# Fitting a nanobody to an archaeal MarR-type domain

A proline set into a helix, one turn along from another proline, was the most distinctive residue of this site. Its ring offered a small nonpolar surface near a lysine-rich loop and a short turn between helices. The target was an archaeal HTH marR-type domain-containing protein, and the binder was a nanobody.

Target sequence: MLEAVIGILGRSVFPEDKLRDMVTKYKKNPEQYVRGYNLCDGEHAVIDIAKEIGVAGPTLSPILTDWKDRGIIYEVTKTGGKFYRKLYKLEEKHREQSNEDKVPKPTPTSESALAEQPEKTPSIDN

Starting nanobody: DVQLVESGGGLVQPGGSLRLSCAASGDTSDILAMGWYRQAPGKQRELVATILIEGLTYYADSVKGRFTISRDNAKNTVYLQMNSLRPEDTAVYYCNAEKQEGEYSFTLYWGQGTLVTVSS

Structure prediction before any mutation:
């Protein structure tokens, strides 16, 4: 319910072309960041998203903070960390779209999702 | 390969300033980000500041408002201006660069470090 309302309002304020531009502007590989945006599902930690899209955590963290400040993702309070959720999914190009993108399951049941490979970079959103 | 050479470290009194430089050479294409880390004796290396190719910056809370990272793309050089230095800023400062290697992979390159000592 809440996600559906956020998605409807998000499409009204940020139509897909506008949202896509905000996600990909100035990026050398735009689809890398479209994929990163879609992985903001409240279940992937920053380090996990960074691994999936092939950037270091310190590179992704300022980008996620910028997206949050611009209102195109929002922070979700969860036990064990800081997580972000997109307004709605962007259509991906050049990659097969799948709900089963990676194993383990995207729900972070805290099995060391945060401790799984903490880059020496601490959480930088303080 | 990318080579990183830091310079500008030294001894400075509390409240003073230093400017670190890091020159990148070699295959500098596809560098997505450059930054500074530091490691004090007996402590873990910590991120100080990073600057992305598009100019977006990040700072650790402990240095916000005192340190400024900047980049000169023409010289492939990143700078860290350190003002209002405190004894707890004493550390070896390492430059790093993140180079994209494939569509979904990267390599981190590190310099050898430059010592900054803040002491009365």
């Amino acid at each position: 319910m809440l996600e559906a309302v956020i998605g409807i309002l998000g499409r009204s304020v940020f139509p897909e072309d506008k949202l896509r531009d905000m996600v990909t502007k100035y990026k050398k590989n735009p689809e890398q960041y479209v994929r990163g945006y879609n992985l903001c599902d409240g279940e992937h930690a920053v380090i996990d998203i960074a691994k999936e899209i092939g950037v270091a955590g310190p590179t992704l963290s300022p980008i996620l903070t910028d997206w949050k400040d611009r209102g195109i993702i929002y922070e979700v309070t969860k036990t064990g960390g800081k997580f972000y959720r997109k307004l709605y999914k962007l259509e991906e190009k050049h990659r097969e779209q799948s709900n089963e993108d990676k194993v383990p399951k995207p729900t972070p049941t805290s099995e060391s999702a945060l401790a799984e490979q903490p880059e020496k970079t601490p959480s930088i959103d303080n | 390969d990318v080579q990183l050479v830091e310079s500008g470290g030294g001894l400075v009194q509390p409240g003073g300033s230093l400017r670190l430089s890091c020159a990148a050479s070699g295959d500098t294409s596809d560098i997505l980000a450059m930054g500074w880390y530091r490691q004090a004796p007996g402590k873990q290396r910590e991120l100080v500041a990073t600057i992305l190719i598009e100019g977006l910056t990040y700072y650790a809370d402990s240095v916000k408002g005192r340190f400024t990272i900047s980049r000169d793309n023409a010289k492939n050089t990143v700078y860290l201006q350190m003002n209002s230095l405190r004894p707890e800023d004493t550390a070896v400062y390492y430059c790093n660069a993140e180079k994209q290697e494939g569509e979904y992979s990267f390599t981190l390159y590190w310099g050898q470090g430059t010592l900054v000592t803040v002491s009365s």

All structures and outcomes here were computed, not measured in an assay. Residues are numbered sequentially along each chain, not by an antibody scheme. Replacements were always made in the nanobody, and each design was compared with the template, the best design up to that point.

## The turn and its flanking helices

The modeled complex suggested that F106W, in CDR3, greatly loosened binding. F106 had rested on the turn at target G54, V55 and A56, whereas the tryptophan design could not be placed with confidence. The larger ring may have been too bulky to lie so close to the target backbone.

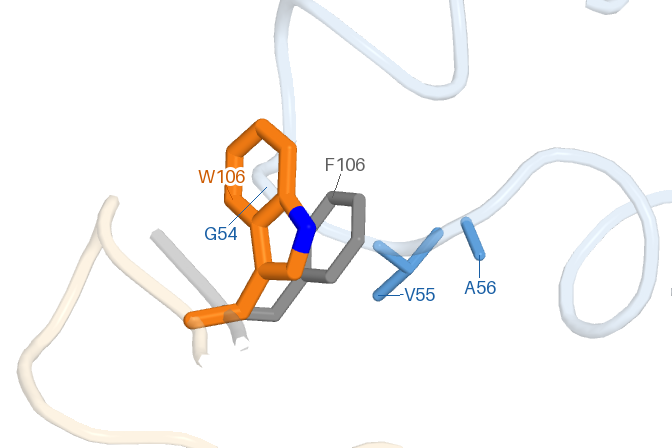
F106W on the template's pose beside target G54, V55 and A56, with the old side chain gray, the new one orange and target residues blue. Dashes in these pictures mark polar contacts in a single prediction; the description keeps to bonds found in a majority of the models.

Checked in silico, A33V+L56T+Y104F looked like a major downgrade. In the template, A33 of CDR1 grazed target T59, L56 of CDR2 covered target P62, I63 and D66, and Y104 of CDR3 lay against target Q32, R35 and I53. No reliable pose emerged, and no single replacement could be blamed.

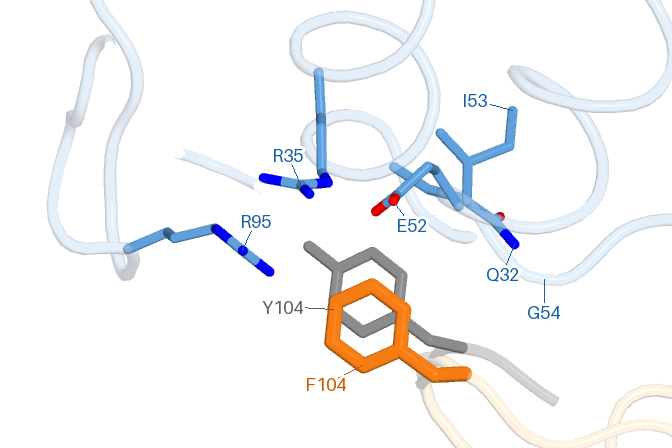
Y104F on the template's pose, near target Q32, R35 and I53.

L32Y+L56H+T57V also came out far worse in the prediction, with no dependable placement. L32 of CDR1 had lacked a steady contact, and T57 of CDR2 only brushed target P62. This design and the previous one both put a more polar residue at 56, hinting that leucine suited target P62 and I63, though neither isolated that replacement.

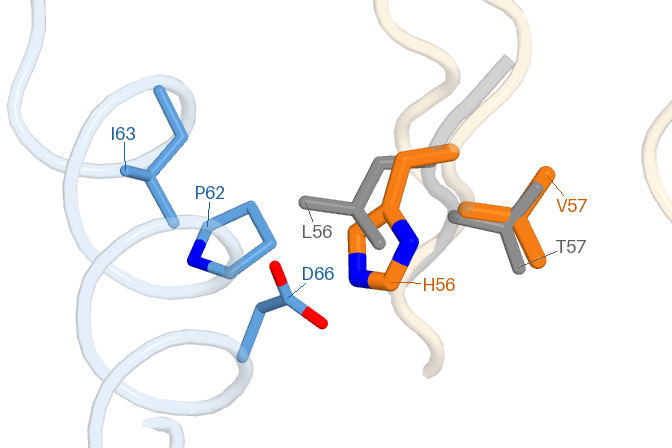
L56H and T57V on the template's pose, near target P62, I63 and D66.

The model suggested that E103I, in CDR3, left binding about the same. The glutamate had scarcely reached target N29. In a shifted pose, I103 hydrogen-bonded to target Q32 through its backbone, and binder Q100 bonded to target N29. A backbone bond needs no particular side chain, which may explain the tolerance.

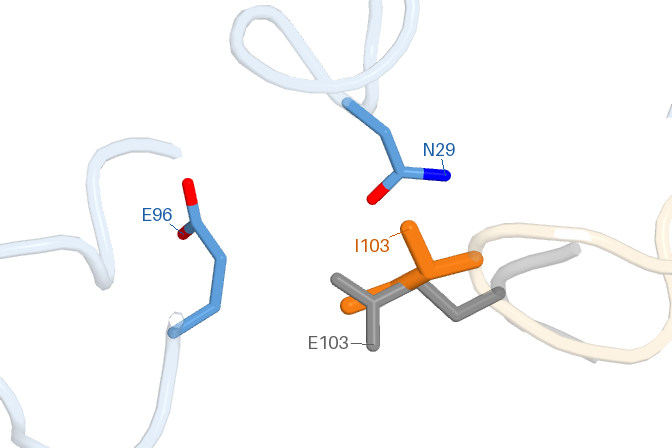
E103I near target N29 and E96.

## CDR2 and the proline helix

On computational testing, T50W looked like a severe downgrade. T50 had made only glancing contact with target P58, and the tryptophan design found no convincing pose. Within this template, the large ring may have been hard to accommodate.

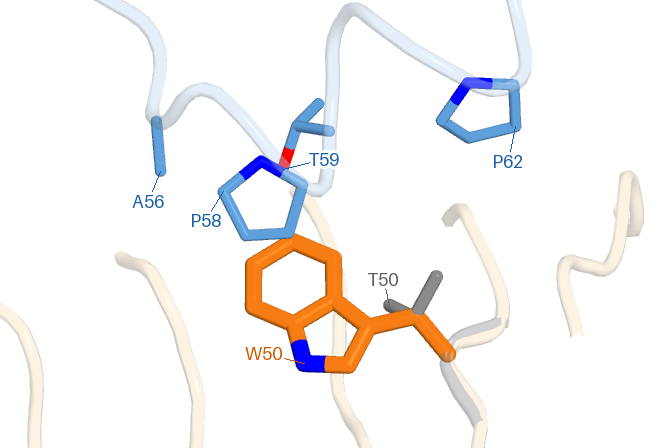
T50W on the template's pose, near target A56, P58, T59 and P62.

Y58N was predicted to bind better and became the template. Tyrosine and asparagine both sat against target P62, so the contacts did not explain the gain. The pose shifted, and perhaps the smaller side chain let the nanobody settle more comfortably on the helix.

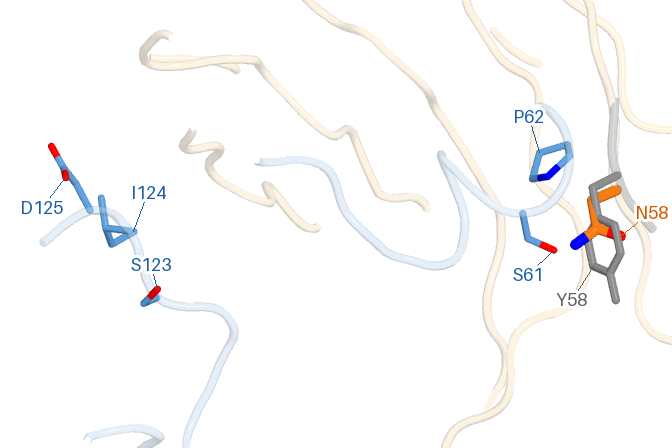
Y58N beside target S61 and P62.

## CDR3 along the turn

The modeled complex indicated that F106N tightened binding, and it was carried forward alongside Y58N. Where phenylalanine had leaned on target G54, V55 and A56, N106 hydrogen-bonded to target Q32 and paired backbone to backbone with target G54. As the pose moved, binder L32 reached target K27 and T59 and framework L47 met target P58, while binder L52 left target P62. A compact polar residue apparently allowed a close approach to the turn.

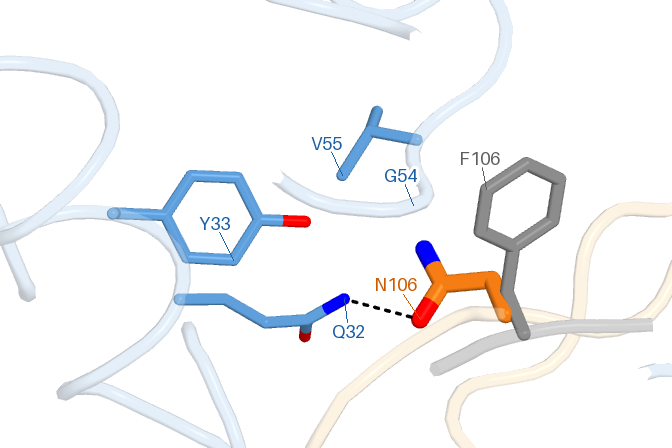
F106N near target Q32, Y33, G54 and V55, with the old binder laid onto the new pose.

Assessed in silico, L108R looked like a steep downgrade. L108 of CDR3 had packed against target L114, in the chain's C-terminal stretch, whereas arginine lay on target A56. Binder L52 regained target P62, but binder N58 and Q100 lost hydrogen bonds to the backbone of target P58 and K28, respectively. A charged side chain seemed a poor substitute for leucine here.

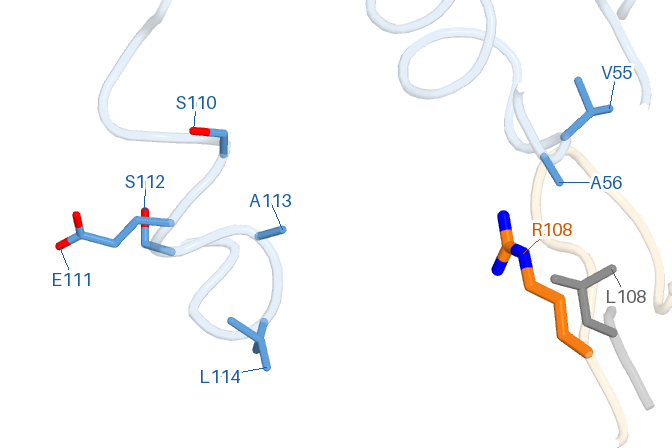
L108R near target V55, A56 and L114.

N106R ranked worse in the prediction. Arginine rested on target V55 but gave up the asparagine's bonds to target Q32 and G54, and binder L32 slipped off target K27 and T59. Together with the phenylalanine and tryptophan results, this suggested that position 106 favored a small side chain, and that polarity alone was not enough.

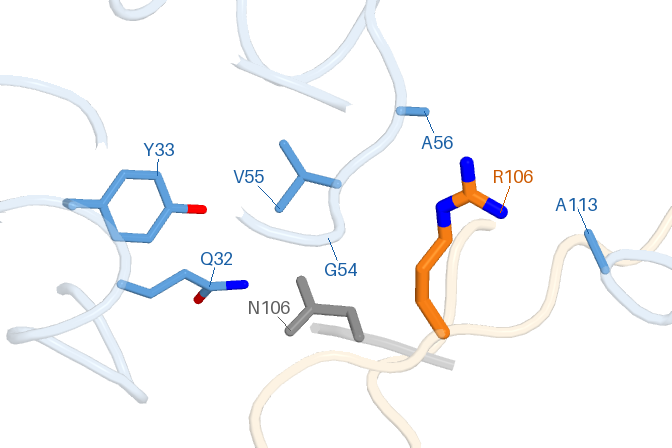
N106R near target Q32, G54, V55 and A56.

## Around the lysine loop

According to the model, G102F, in CDR3, did not appreciably change binding. The glycine backbone had hydrogen-bonded to target N29, which phenylalanine merely skimmed. Binder L32 also parted from target K27, and binder L108 from target L114, so these contacts appeared dispensable in this setting.

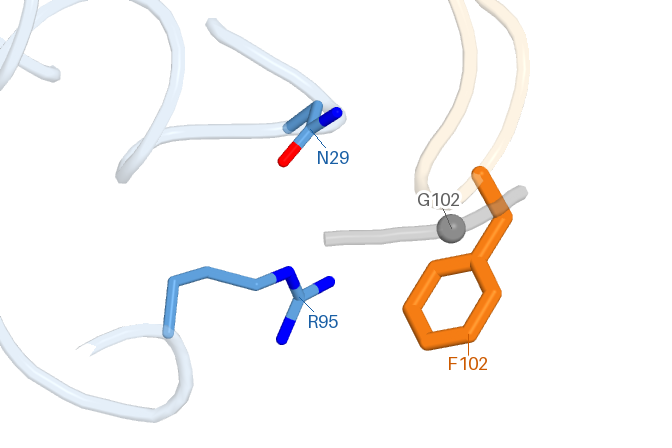
G102F near target N29 and R95.

Evaluated computationally, E98W+Q100M+T107L, all in CDR3, looked like a large downgrade and yielded no trustworthy pose. E98 had hydrogen-bonded to target T59 and the backbone of target A56, and Q100 to the backbone of target K28, while T107 had no stable partner. Losing those polar groups was a plausible cause, but the replacements were not separated.

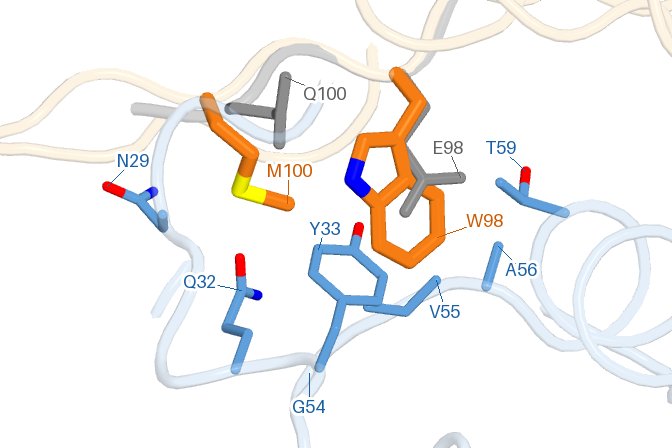
E98W and Q100M on the template's pose, near target N29, A56 and T59.

D30Q, in CDR1, was predicted to be far worse. The aspartate had packed against target K28 and formed a salt bridge with it, whereas neutral glutamine hardly met the lysine. The pose shifted, and despite new contacts elsewhere, binder T50 and N58 lost their bonds to the backbone of target P58. The charge pair probably helped hold the whole nanobody in position.

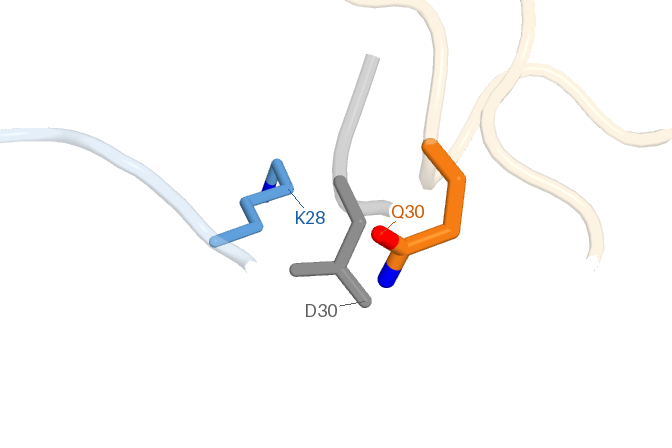
D30Q beside target K28.

## The breadth of CDR3 and its CDR2 neighbors

The modeling suggested that L108S sharply loosened binding. Leucine had touched target L114, but the serine design had no credible pose. Since arginine also fared badly, position 108 seemed to need a hydrophobic side chain. G102F had lost the same contact at little cost, so the leucine may also have supported CDR3 itself.

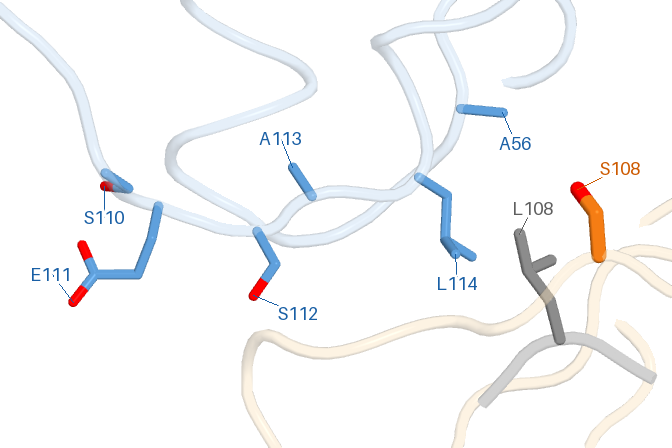
L108S near target A56 and L114.

Checked in silico, E98D+E103D+Y104F looked like an upgrade, and all three replacements entered the template. The shorter D98 kept the hydrogen bonds to target T59 and the A56 backbone. D103 bonded through its backbone to target N29, which glutamate had only grazed. F104 packed against target E31, Q32, R35 and I53, where tyrosine's contacts had become faint.

In the shifted pose, binder L32 moved onto target V55, binder T50 traded its hydrogen bond with target P58 for packing, and binder L52 returned to target P62. Closer packing may have driven the gain, but no one replacement could take credit. Y104F had also been part of a much poorer design.

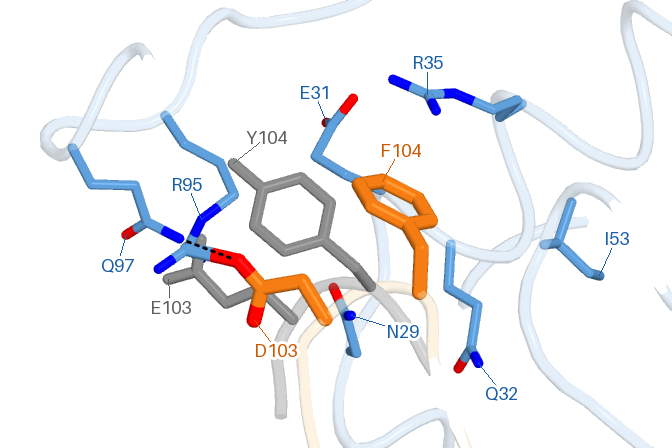
Y104F and E103D near target N29, E31, Q32, R35 and I53.

T50W+N58E+D103E came out about equivalent in the prediction, so the template stayed. W50 kept threonine's packing on target P58 and added a hydrogen bond to target T59. E58 remained on target P62 and bonded to target S61, while E103 retained the backbone bond to target N29. Binder D30 lost its packing on target K28. Tryptophan at 50, so damaging earlier, was tolerated here, perhaps because the surrounding residues and pose had changed.

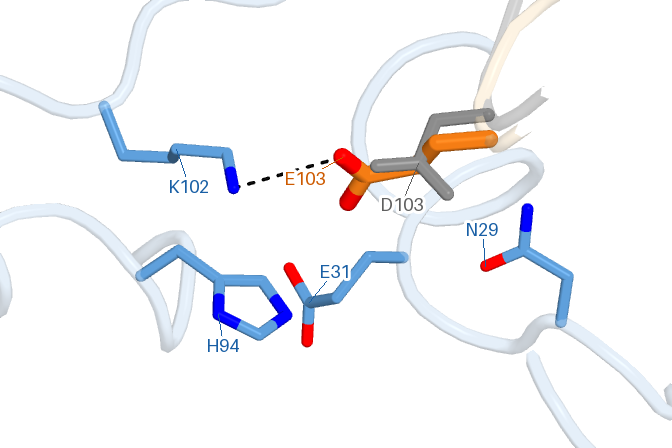
D103E near target N29 and E31, with the old binder laid onto the new pose.

## What the target favored

The best design overall carried Y58N+E98D+E103D+Y104F+F106N. It was predicted to bind far better than the starting nanobody, with moderate confidence in the interface.

Final nanobody: DVQLVESGGGLVQPGGSLRLSCAASGDTSDILAMGWYRQAPGKQRELVATILIEGLTNYADSVKGRFTISRDNAKNTVYLQMNSLRPEDTAVYYCNADKQEGDFSNTLYWGQGTLVTVSS

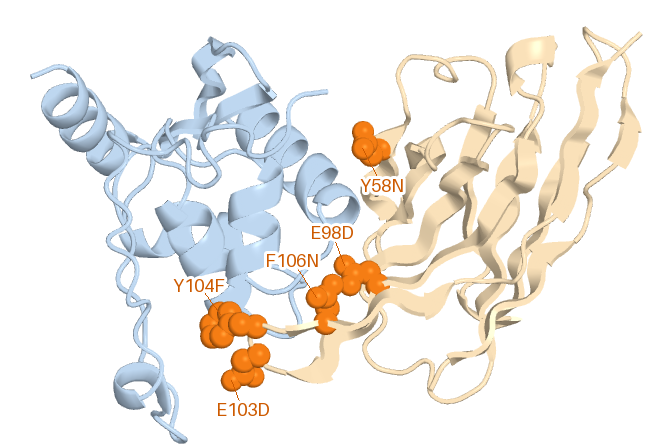
The whole final complex, with the target pale blue, the binder pale orange and side chains that differ from the start as orange spheres.

The predictions favored an acidic residue at binder position 30, facing target K28, and the final model also paired binder E54 with target K27. On the proline helix, they kept leucines at binder 47, 52 and 56 over target P58, P62 and I63, and preferred asparagine to tyrosine at 58.

Along the turn, the best model placed a carboxylate at binder 98 for target A56 and T59, and a small asparagine at 106, which ended up packed on target G54 and V55. An aromatic ring at binder 104 covered target Q32, R35 and I53. Binder 108 fared best as leucine, while 102 and 103 tolerated quite different side chains.

The predictions argued against bulk at binder 106, losing the charge at 30, and polar or charged residues at 108. Less certainly, they discouraged polar residues at 56 and nonpolar ones at 98 and 100. Tryptophan at 50 depended on its surroundings, and neither design containing it improved on its template.